Design review of a minibinder against a Prevotellaceae AraC family regulator

The target was an AraC family transcriptional regulator from Prevotellaceae, possibly a single domain of it.

Target sequence: MDLAYTSEELADSEQSSANRDVSAYSRPTSLSAERCEEIGRLLDEWCSEQGYKDSAVNMLSLSYTLHVSKNELTRYFDQCLGSTFRVWLSDIRFNAAKEMMKNFPDYSNDVISAECGFSARTQLYRIFKTKLGCTPTAWREGQM

Starting binder sequence: SLEEILKILAKILIKLKAIMDRIREKARENGGHLSKSDSNRLIAAVKSYYRLRGIYKFIKRALQ

Structure prediction before any mutation:
């Protein structure tokens, strides 16, 4: 049961690889600074509405929510942030998890995982290992 | 119809949000502690709420 890792990880992987190879003959159109700011504001609002808590969110659903094409969102993450959707989302959820652990020290890692939009506790474990080289439990103990 | 589906989803979302908010408030009053039962209820409600909210927004958009 706890081994059922999500289609979110697979879907995000496929989406993050989209379209850069297709434009090998011509450079993709760069986003203007104004457009970067506009999409950034849309994503900030989406985060303030806690959109990252939906464990099933992907580039397609985000594209519909923001009224920004999937190709333009891909350019945004690449050109404006120097990142990918998957990395960006993981960073948002990771920071939310750290803050929640400080505010609710007795929440289980399962509750933290669900509240921050991770599909399972193992995704929470993975991001802590990737970012900090330790487990979520070890990090929480070090914050005490 | 899609409008009928939206009405059903809205009612479900209101109920799920109330469950989540009540459990979150209880945890705040108890230093973040939740019973196993309340933890399981919160986890299930959160997963359902945000998934259904995404579907609700998608359908609402499609009707525009």
């Amino acid at each position: 049961m706890d081994l059922a890792y999500t289609s979110e990880e697979l879907a995000d992987s496929e989406q993050s690889s989209a379209n850069r190879d297709v434009s090998a003959y011509s450079r993709p159109t760069s986003l203007s600074a104004e457009r970067c700011e506009e999409i950034g504001r849309l994503l900030d609002e989406w985060c303030s509405e806690q959109g990252y808590k939906d464990s099933a969110v992907n580039m397609l659903s985000l594209s519909y929510t923001l009224h920004v094409s999937k190709n333009e969102l891909t350019r945004y993450f690449d050109q404006c942030l120097g990142s990918t959707f998957r990395v960006w989302l993981s960073d948002i959820r990771f920071n939310a998890a750290k803050e929640m652990m400080k505010n609710f020290p007795d929440y289980s890692n399962d509750v933290i995982s669900a509240e921050c939009g991770f599909s399972a506790r193992t995704q929470l474990y993975r991001i802590f290992k990737t970012k900090l080289g330790c487990t979520p439990t070890a990090w929480r103990e070090g914050q005490m | 119809s899609l409008e009928e589906i939206l009405k059903i989803l809205a009612k479900i979302l209101i109920k799920l949000k109330a469950i989540m908010d009540r459990i979150r408030e209880k945890a705040r009053e108890n230093g973040g502690h939740l019973s196993k039962s309340d933890s399981n209820r919160l986890i299930a409600a959160v997963k359902s709420y945000y998934r259904l909210r995404g579907i609700y927004k998608f359908i609402k958009r499609a009707l525009q």

All structures and binding effects here were computed rather than measured, and they may be mistaken.

The first step was I43L+R53K, in the binder's second helix. I43 had rested against target D110, V111 and A114, and R53 had hydrogen-bonded to the backbone of target E49. The changes greatly decreased predicted affinity relative to the starting design, which remained the baseline. The binder shifted, L43 only grazed target D110 and A114, and K53 found no stable partner. Side-chain shape and reach probably mattered, though neither change was tested alone.

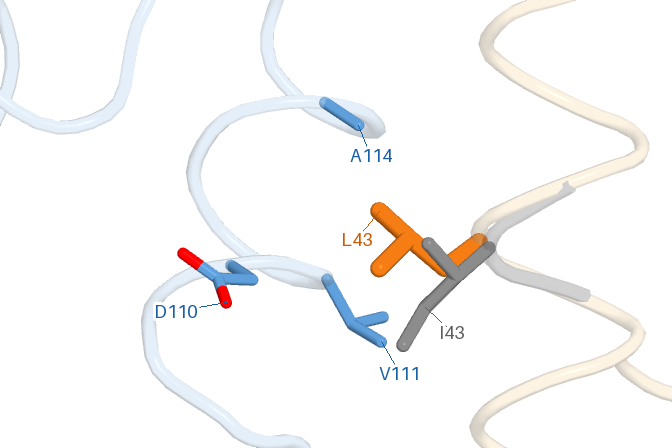
I43L near target D110, V111 and A114, with the old binder laid onto the new pose (old side chain gray, new orange, target residues blue). Only one of the repeated predictions is pictured each time, with dashes for its possible hydrogen bonds; the discussion ignores those that don't recur across predictions.

K7A+K11T replaced two lysines in the binder's first helix that had no lasting contact with the target. Predicted binding was on par with the baseline, which was kept. The new residues made no lasting contact either, suggesting that both positions lay outside the interface.

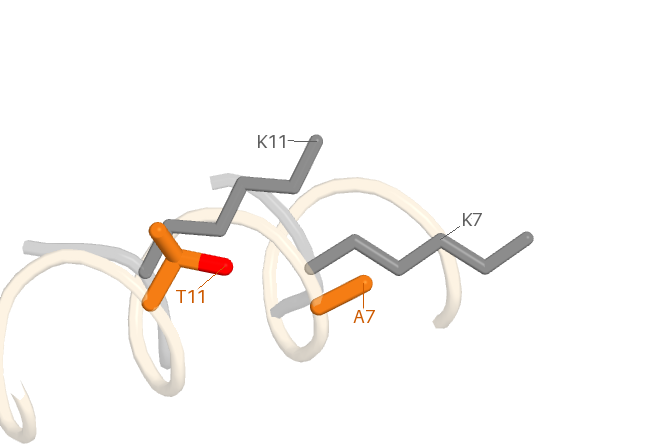
K7A+K11T, with no target residue close enough to draw.

S39R changed a second-helix serine that brushed target V111. The modelled interaction gained strength, and the variant became the baseline. R39 packed against V111, and binder G31 formed a backbone-to-backbone hydrogen bond with target D106, although binder L34 left target Y107. The benefit may have come from the longer side chain, the loop's new bond or both.

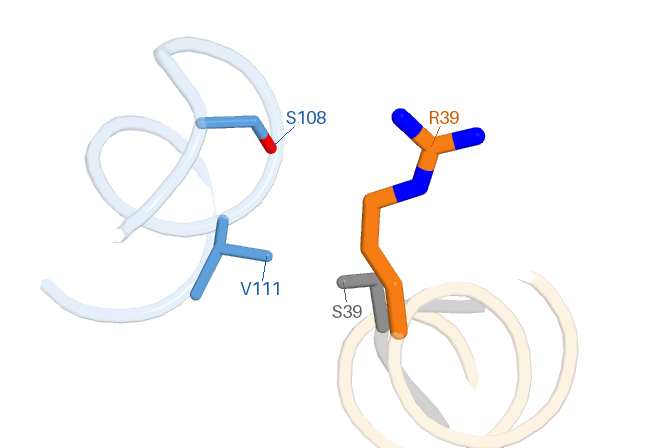
S39R beside target S108 and V111.

G54T+K57R lay farther along that helix, where G54 had skimmed target D54 and K57 had formed a salt bridge with target E49. Predicted affinity rose as a result, and both changes were carried forward. T54 hydrogen-bonded to target D54, R57 kept the bridge, and binder F58 added packing against target T65. A hydroxyl and a guanidinium group both suit carboxylate partners, so either could have helped.

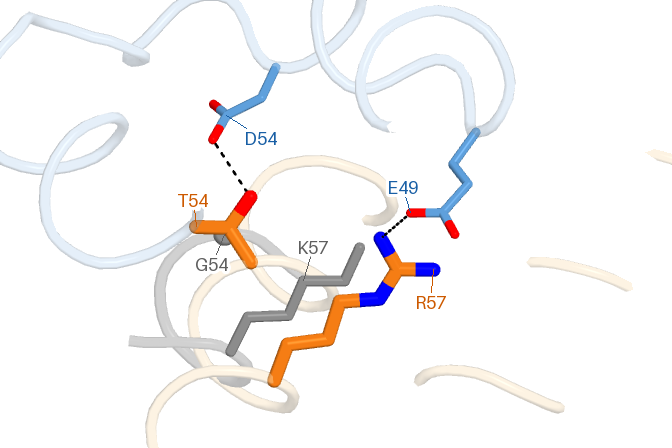
G54T+K57R with target E49 and D54.

In R39K+R53Y, the binder arginines replaced had touched target V111 and the E49 backbone, respectively. The predicted outcome was a large loss of affinity, and the baseline stood. K39 still lay against V111, but Y53 hardly reached E49, and binder A27 lost its packing with target Y107. The missing backbone hydrogen bond seemed the likelier cause.

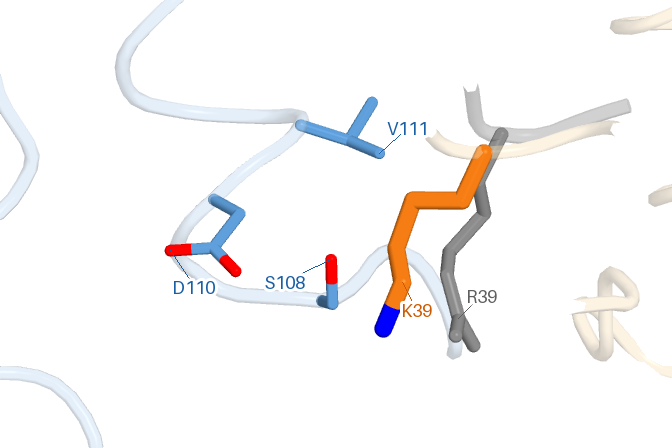
R39K near target S108, D110 and V111.

I43F+V46T altered the middle of the second helix, where I43 sat on target D110, V111 and A114, and V46 on target E115. The prediction was a far worse binder, and the pair was set aside. In a shifted pose, F43 met target S113, A114, S119 and A120, while T46 moved to A114. The ring may have been too bulky for the original site, though the more polar threonine could also have contributed.

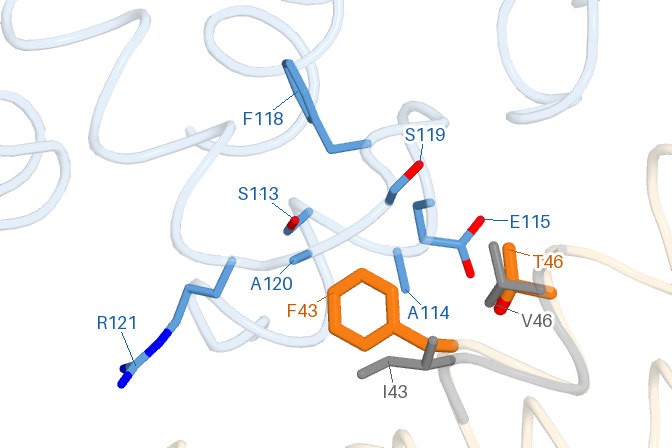
I43F+V46T near target S113, A114, E115, S119 and A120, with the old binder laid onto the new pose.

I43Q changed only the binder isoleucine facing target D110, V111 and A114. It decreased predicted affinity and was not kept. Q43 hydrogen-bonded to the backbone of target F118 and S119, but the binder moved, parting its A27 from target Y107 and breaking the bond from its T54 to target D54. New polar bonds apparently could not replace the isoleucine's fit.

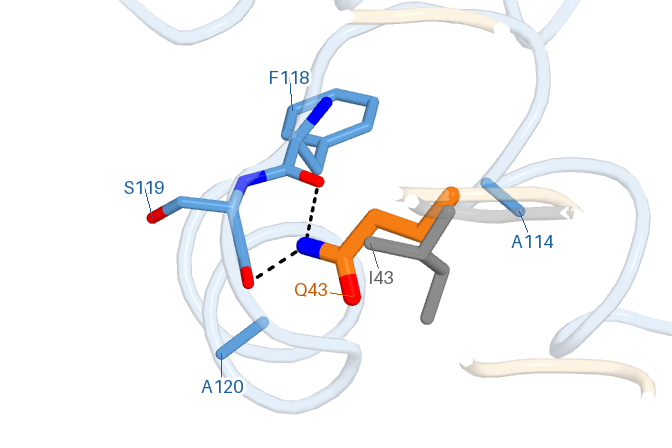
I43Q near target A114, F118, S119 and A120, with the old binder laid onto the new pose.

R24D+G31R involved the binder's first helix and loop. R24 had formed a salt bridge with target E115 while lying near the like-charged target K53, and G31 had bonded to the target D106 backbone. Predicted binding was far worse than that of the baseline, which stayed. No reliable pose emerged, so contacts could not explain the result. In principle, aspartate could repel E115, and losing glycine could strain the loop.

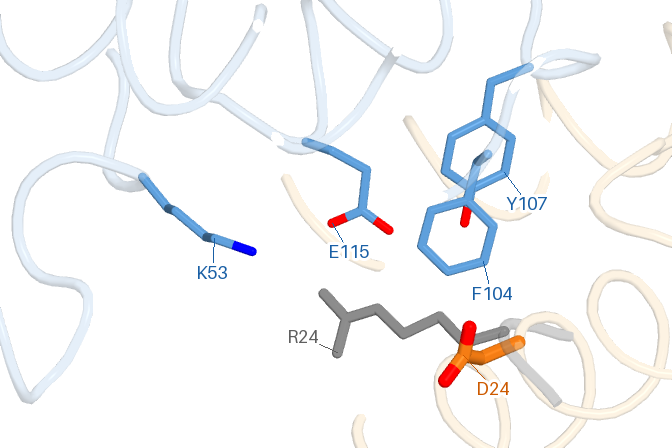
R24D near target K53, F104, Y107 and E115, with the variant laid onto the earlier design's pose.

A27S+R57K replaced a first-helix alanine nestled against target F104 and Y107, along with the arginine paired with target E49. The modelled interaction lost much of its strength, and neither change was retained. S27 only brushed Y107, and K57 scarcely met E49. A hydroxyl may suit that aromatic patch poorly. Lysine had made the bridge in the starting design, so its shorter reach was at most a partial explanation.

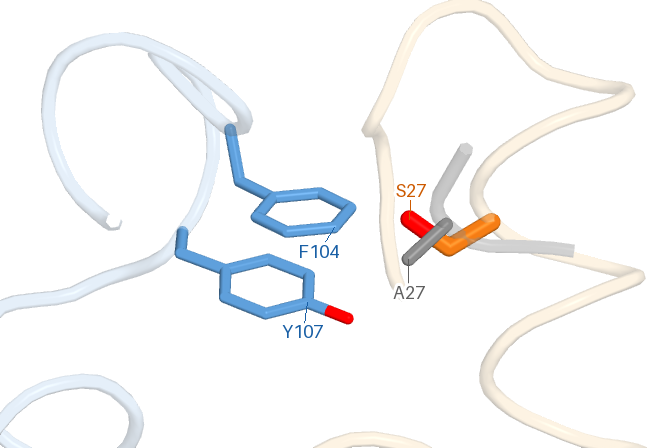
A27S beside target F104 and Y107.

R28Q+R53E changed one arginine in each binder helix: R28 had grazed target F104, and R53 had bonded to the target E49 backbone. Predicted affinity fell sharply as a result, leaving the baseline in place. The pose shifted, Q28 lightly touched target D106, and E53 had no steady partner. Glutamate cannot donate the lost hydrogen bond and may have been repelled by E49.

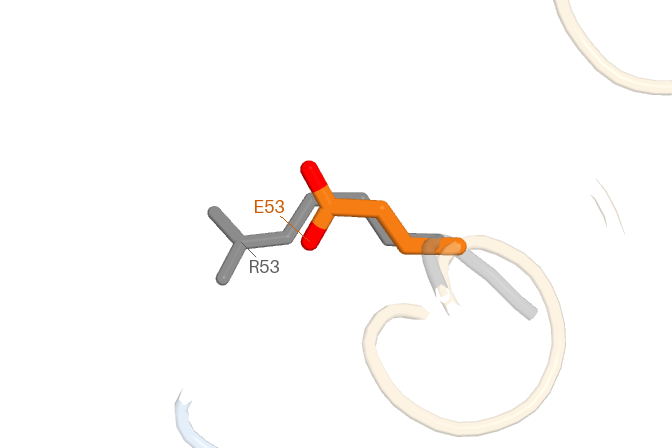
R53E, with the old binder laid onto the new pose and no target residue close enough to draw.

Y50N+F58W changed two second-helix aromatics. Y50 had hydrogen-bonded to target Q50 and lain against K53 and D54, while F58 had covered target S61, Y64 and T65. A large loss of affinity was predicted, and the pair was dropped. N50 kept the packing but lost the Q50 bond, W58 hydrogen-bonded to T65, and binder R57 lost its bridge to target E49. Either the shorter amide or the larger ring could have unsettled this stretch.

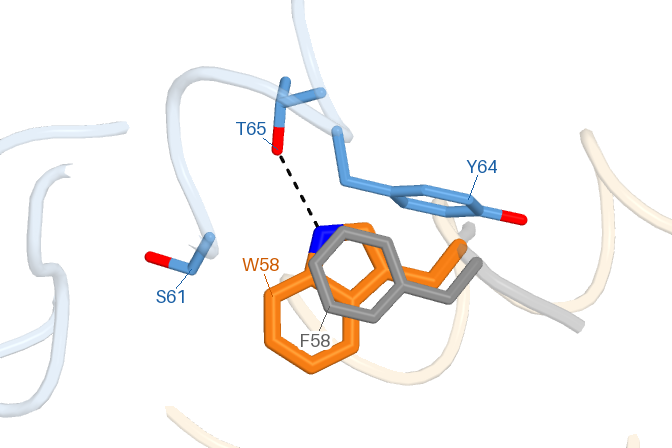
F58W with target S61, Y64 and T65.

R39P+R51H replaced two second-helix arginines. R39 had rested on target V111, and R51 had formed a salt bridge with target D54 and touched A56. The prediction was a better binder, which became the baseline. H51 hydrogen-bonded to target D54 and packed against it and A56, P39 only skimmed V111, and binder L42 gained contact with target E115. Histidine may have fitted more snugly, or proline may have steadied the start of the helix. Close packing from binder position 39 was evidently dispensable.

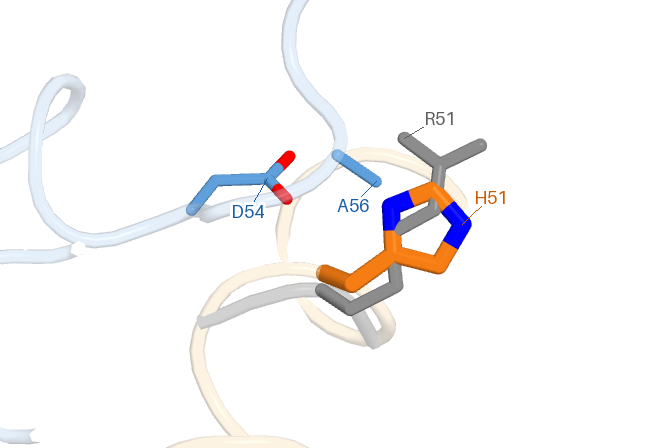
R51H beside target D54 and A56.

R24Y+F58I replaced the binder arginine bridged to target E115 and the ring lying on target S61, Y64 and T65. The changes decreased predicted affinity and were not adopted. Y24 hydrogen-bonded to E115 and leaned on target Y107, but binder A27 and R28 lost their packing on the target's F104 and Y107 patch, and I58 no longer reached S61. These losses, with that of the salt bridge, probably outweighed the new contacts.

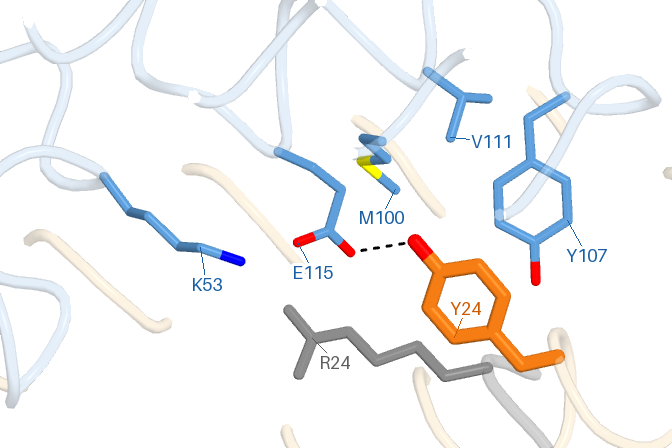
R24Y near target K53, Y107, V111 and E115.

R24W changed that same arginine alone, between target E115 and K53. Predicted binding was far worse than that of the baseline, which was retained. W24 lay against target Y107 with no bond to E115, and binder A27 and R28 again lost their aromatic partners. This suggested that a ring here displaced useful packing, and that the salt bridge was worth the nearby like charge.

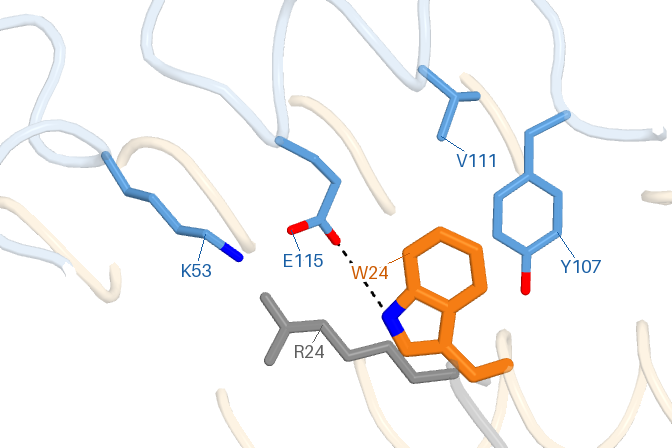
R24W near target K53, Y107, V111 and E115.

V46H+F58N altered the binder valine against target E115 and the phenylalanine against target S61, Y64 and T65. The modelled interaction weakened greatly, and the baseline stood. H46 bonded to the backbone of target A114 and E115, and N58 to T65, yet binder A27 and R28 came away from the aromatic patch. The added hydrogen bonds probably did not repay the lost nonpolar packing.

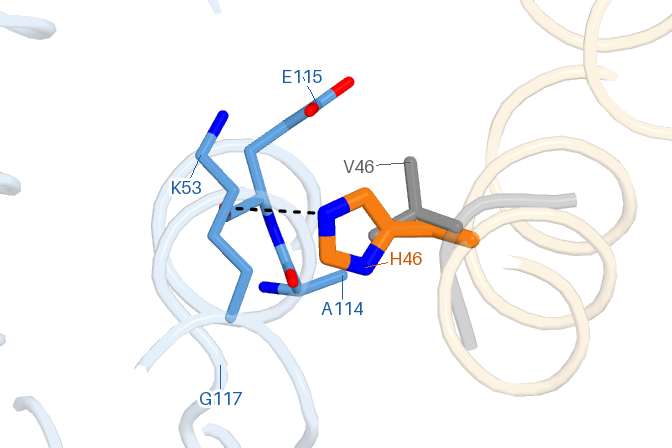
V46H near target K53, A114, E115 and G117.

G32I+F58Y changed a loop glycine that had brushed target F104, D106 and Y107, plus the ring on target S61, Y64 and T65. Predicted affinity fell as a result, and neither was kept. I32 made no lasting contact, Y58 packed only against Y64, and binder G31 and H33 lost their hold on D106. The loop may have needed glycine's flexibility, or the added hydroxyl may have displaced the ring.

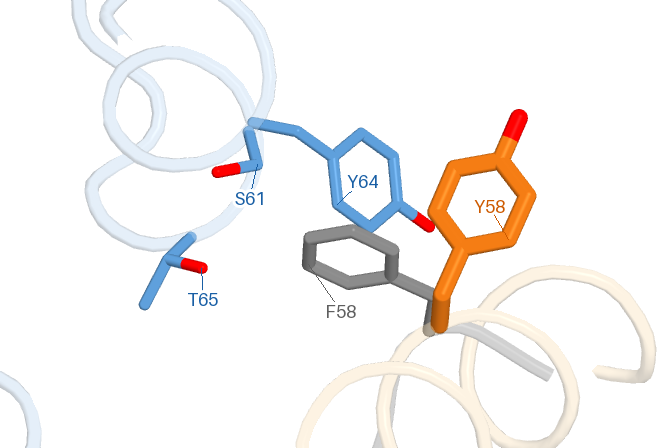
F58Y with target S61, Y64 and T65.

The best design overall carried S39P+R51H+G54T+K57R and was predicted to bind far better than the starting one.

Final binder sequence: SLEEILKILAKILIKLKAIMDRIREKARENGGHLSKSDPNRLIAAVKSYYHLRTIYRFIKRALQ

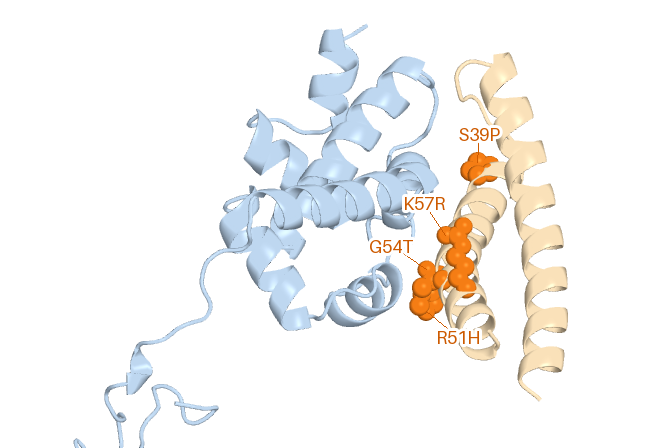
The final complex, with the target pale blue, the binder pale orange and the side chains that differ from the start as orange spheres.

Taken together, the predictions favored compact nonpolar side chains at the binder's close contacts: A27 against target F104 and Y107, I43 against target D110, V111 and A114, and V46 against target E115. They also favored an unsubstituted phenyl ring at binder position 58, across target S61, Y64 and T65. The target's acidic and polar groups were best served by positive charges and hydrogen-bond donors: binder R24 for target E115, Y50 for target Q50, H51 and T54 for target D54, and R53 and R57 for the backbone and side chain of target E49.

Many of these preferences came from paired changes and remained tentative, including keeping binder G31 and G32 beside target D106. The predictions argued against aromatic rings at binder position 24, against replacing binder I43 or R53, and against adding hydrogen bonds at the expense of existing packing.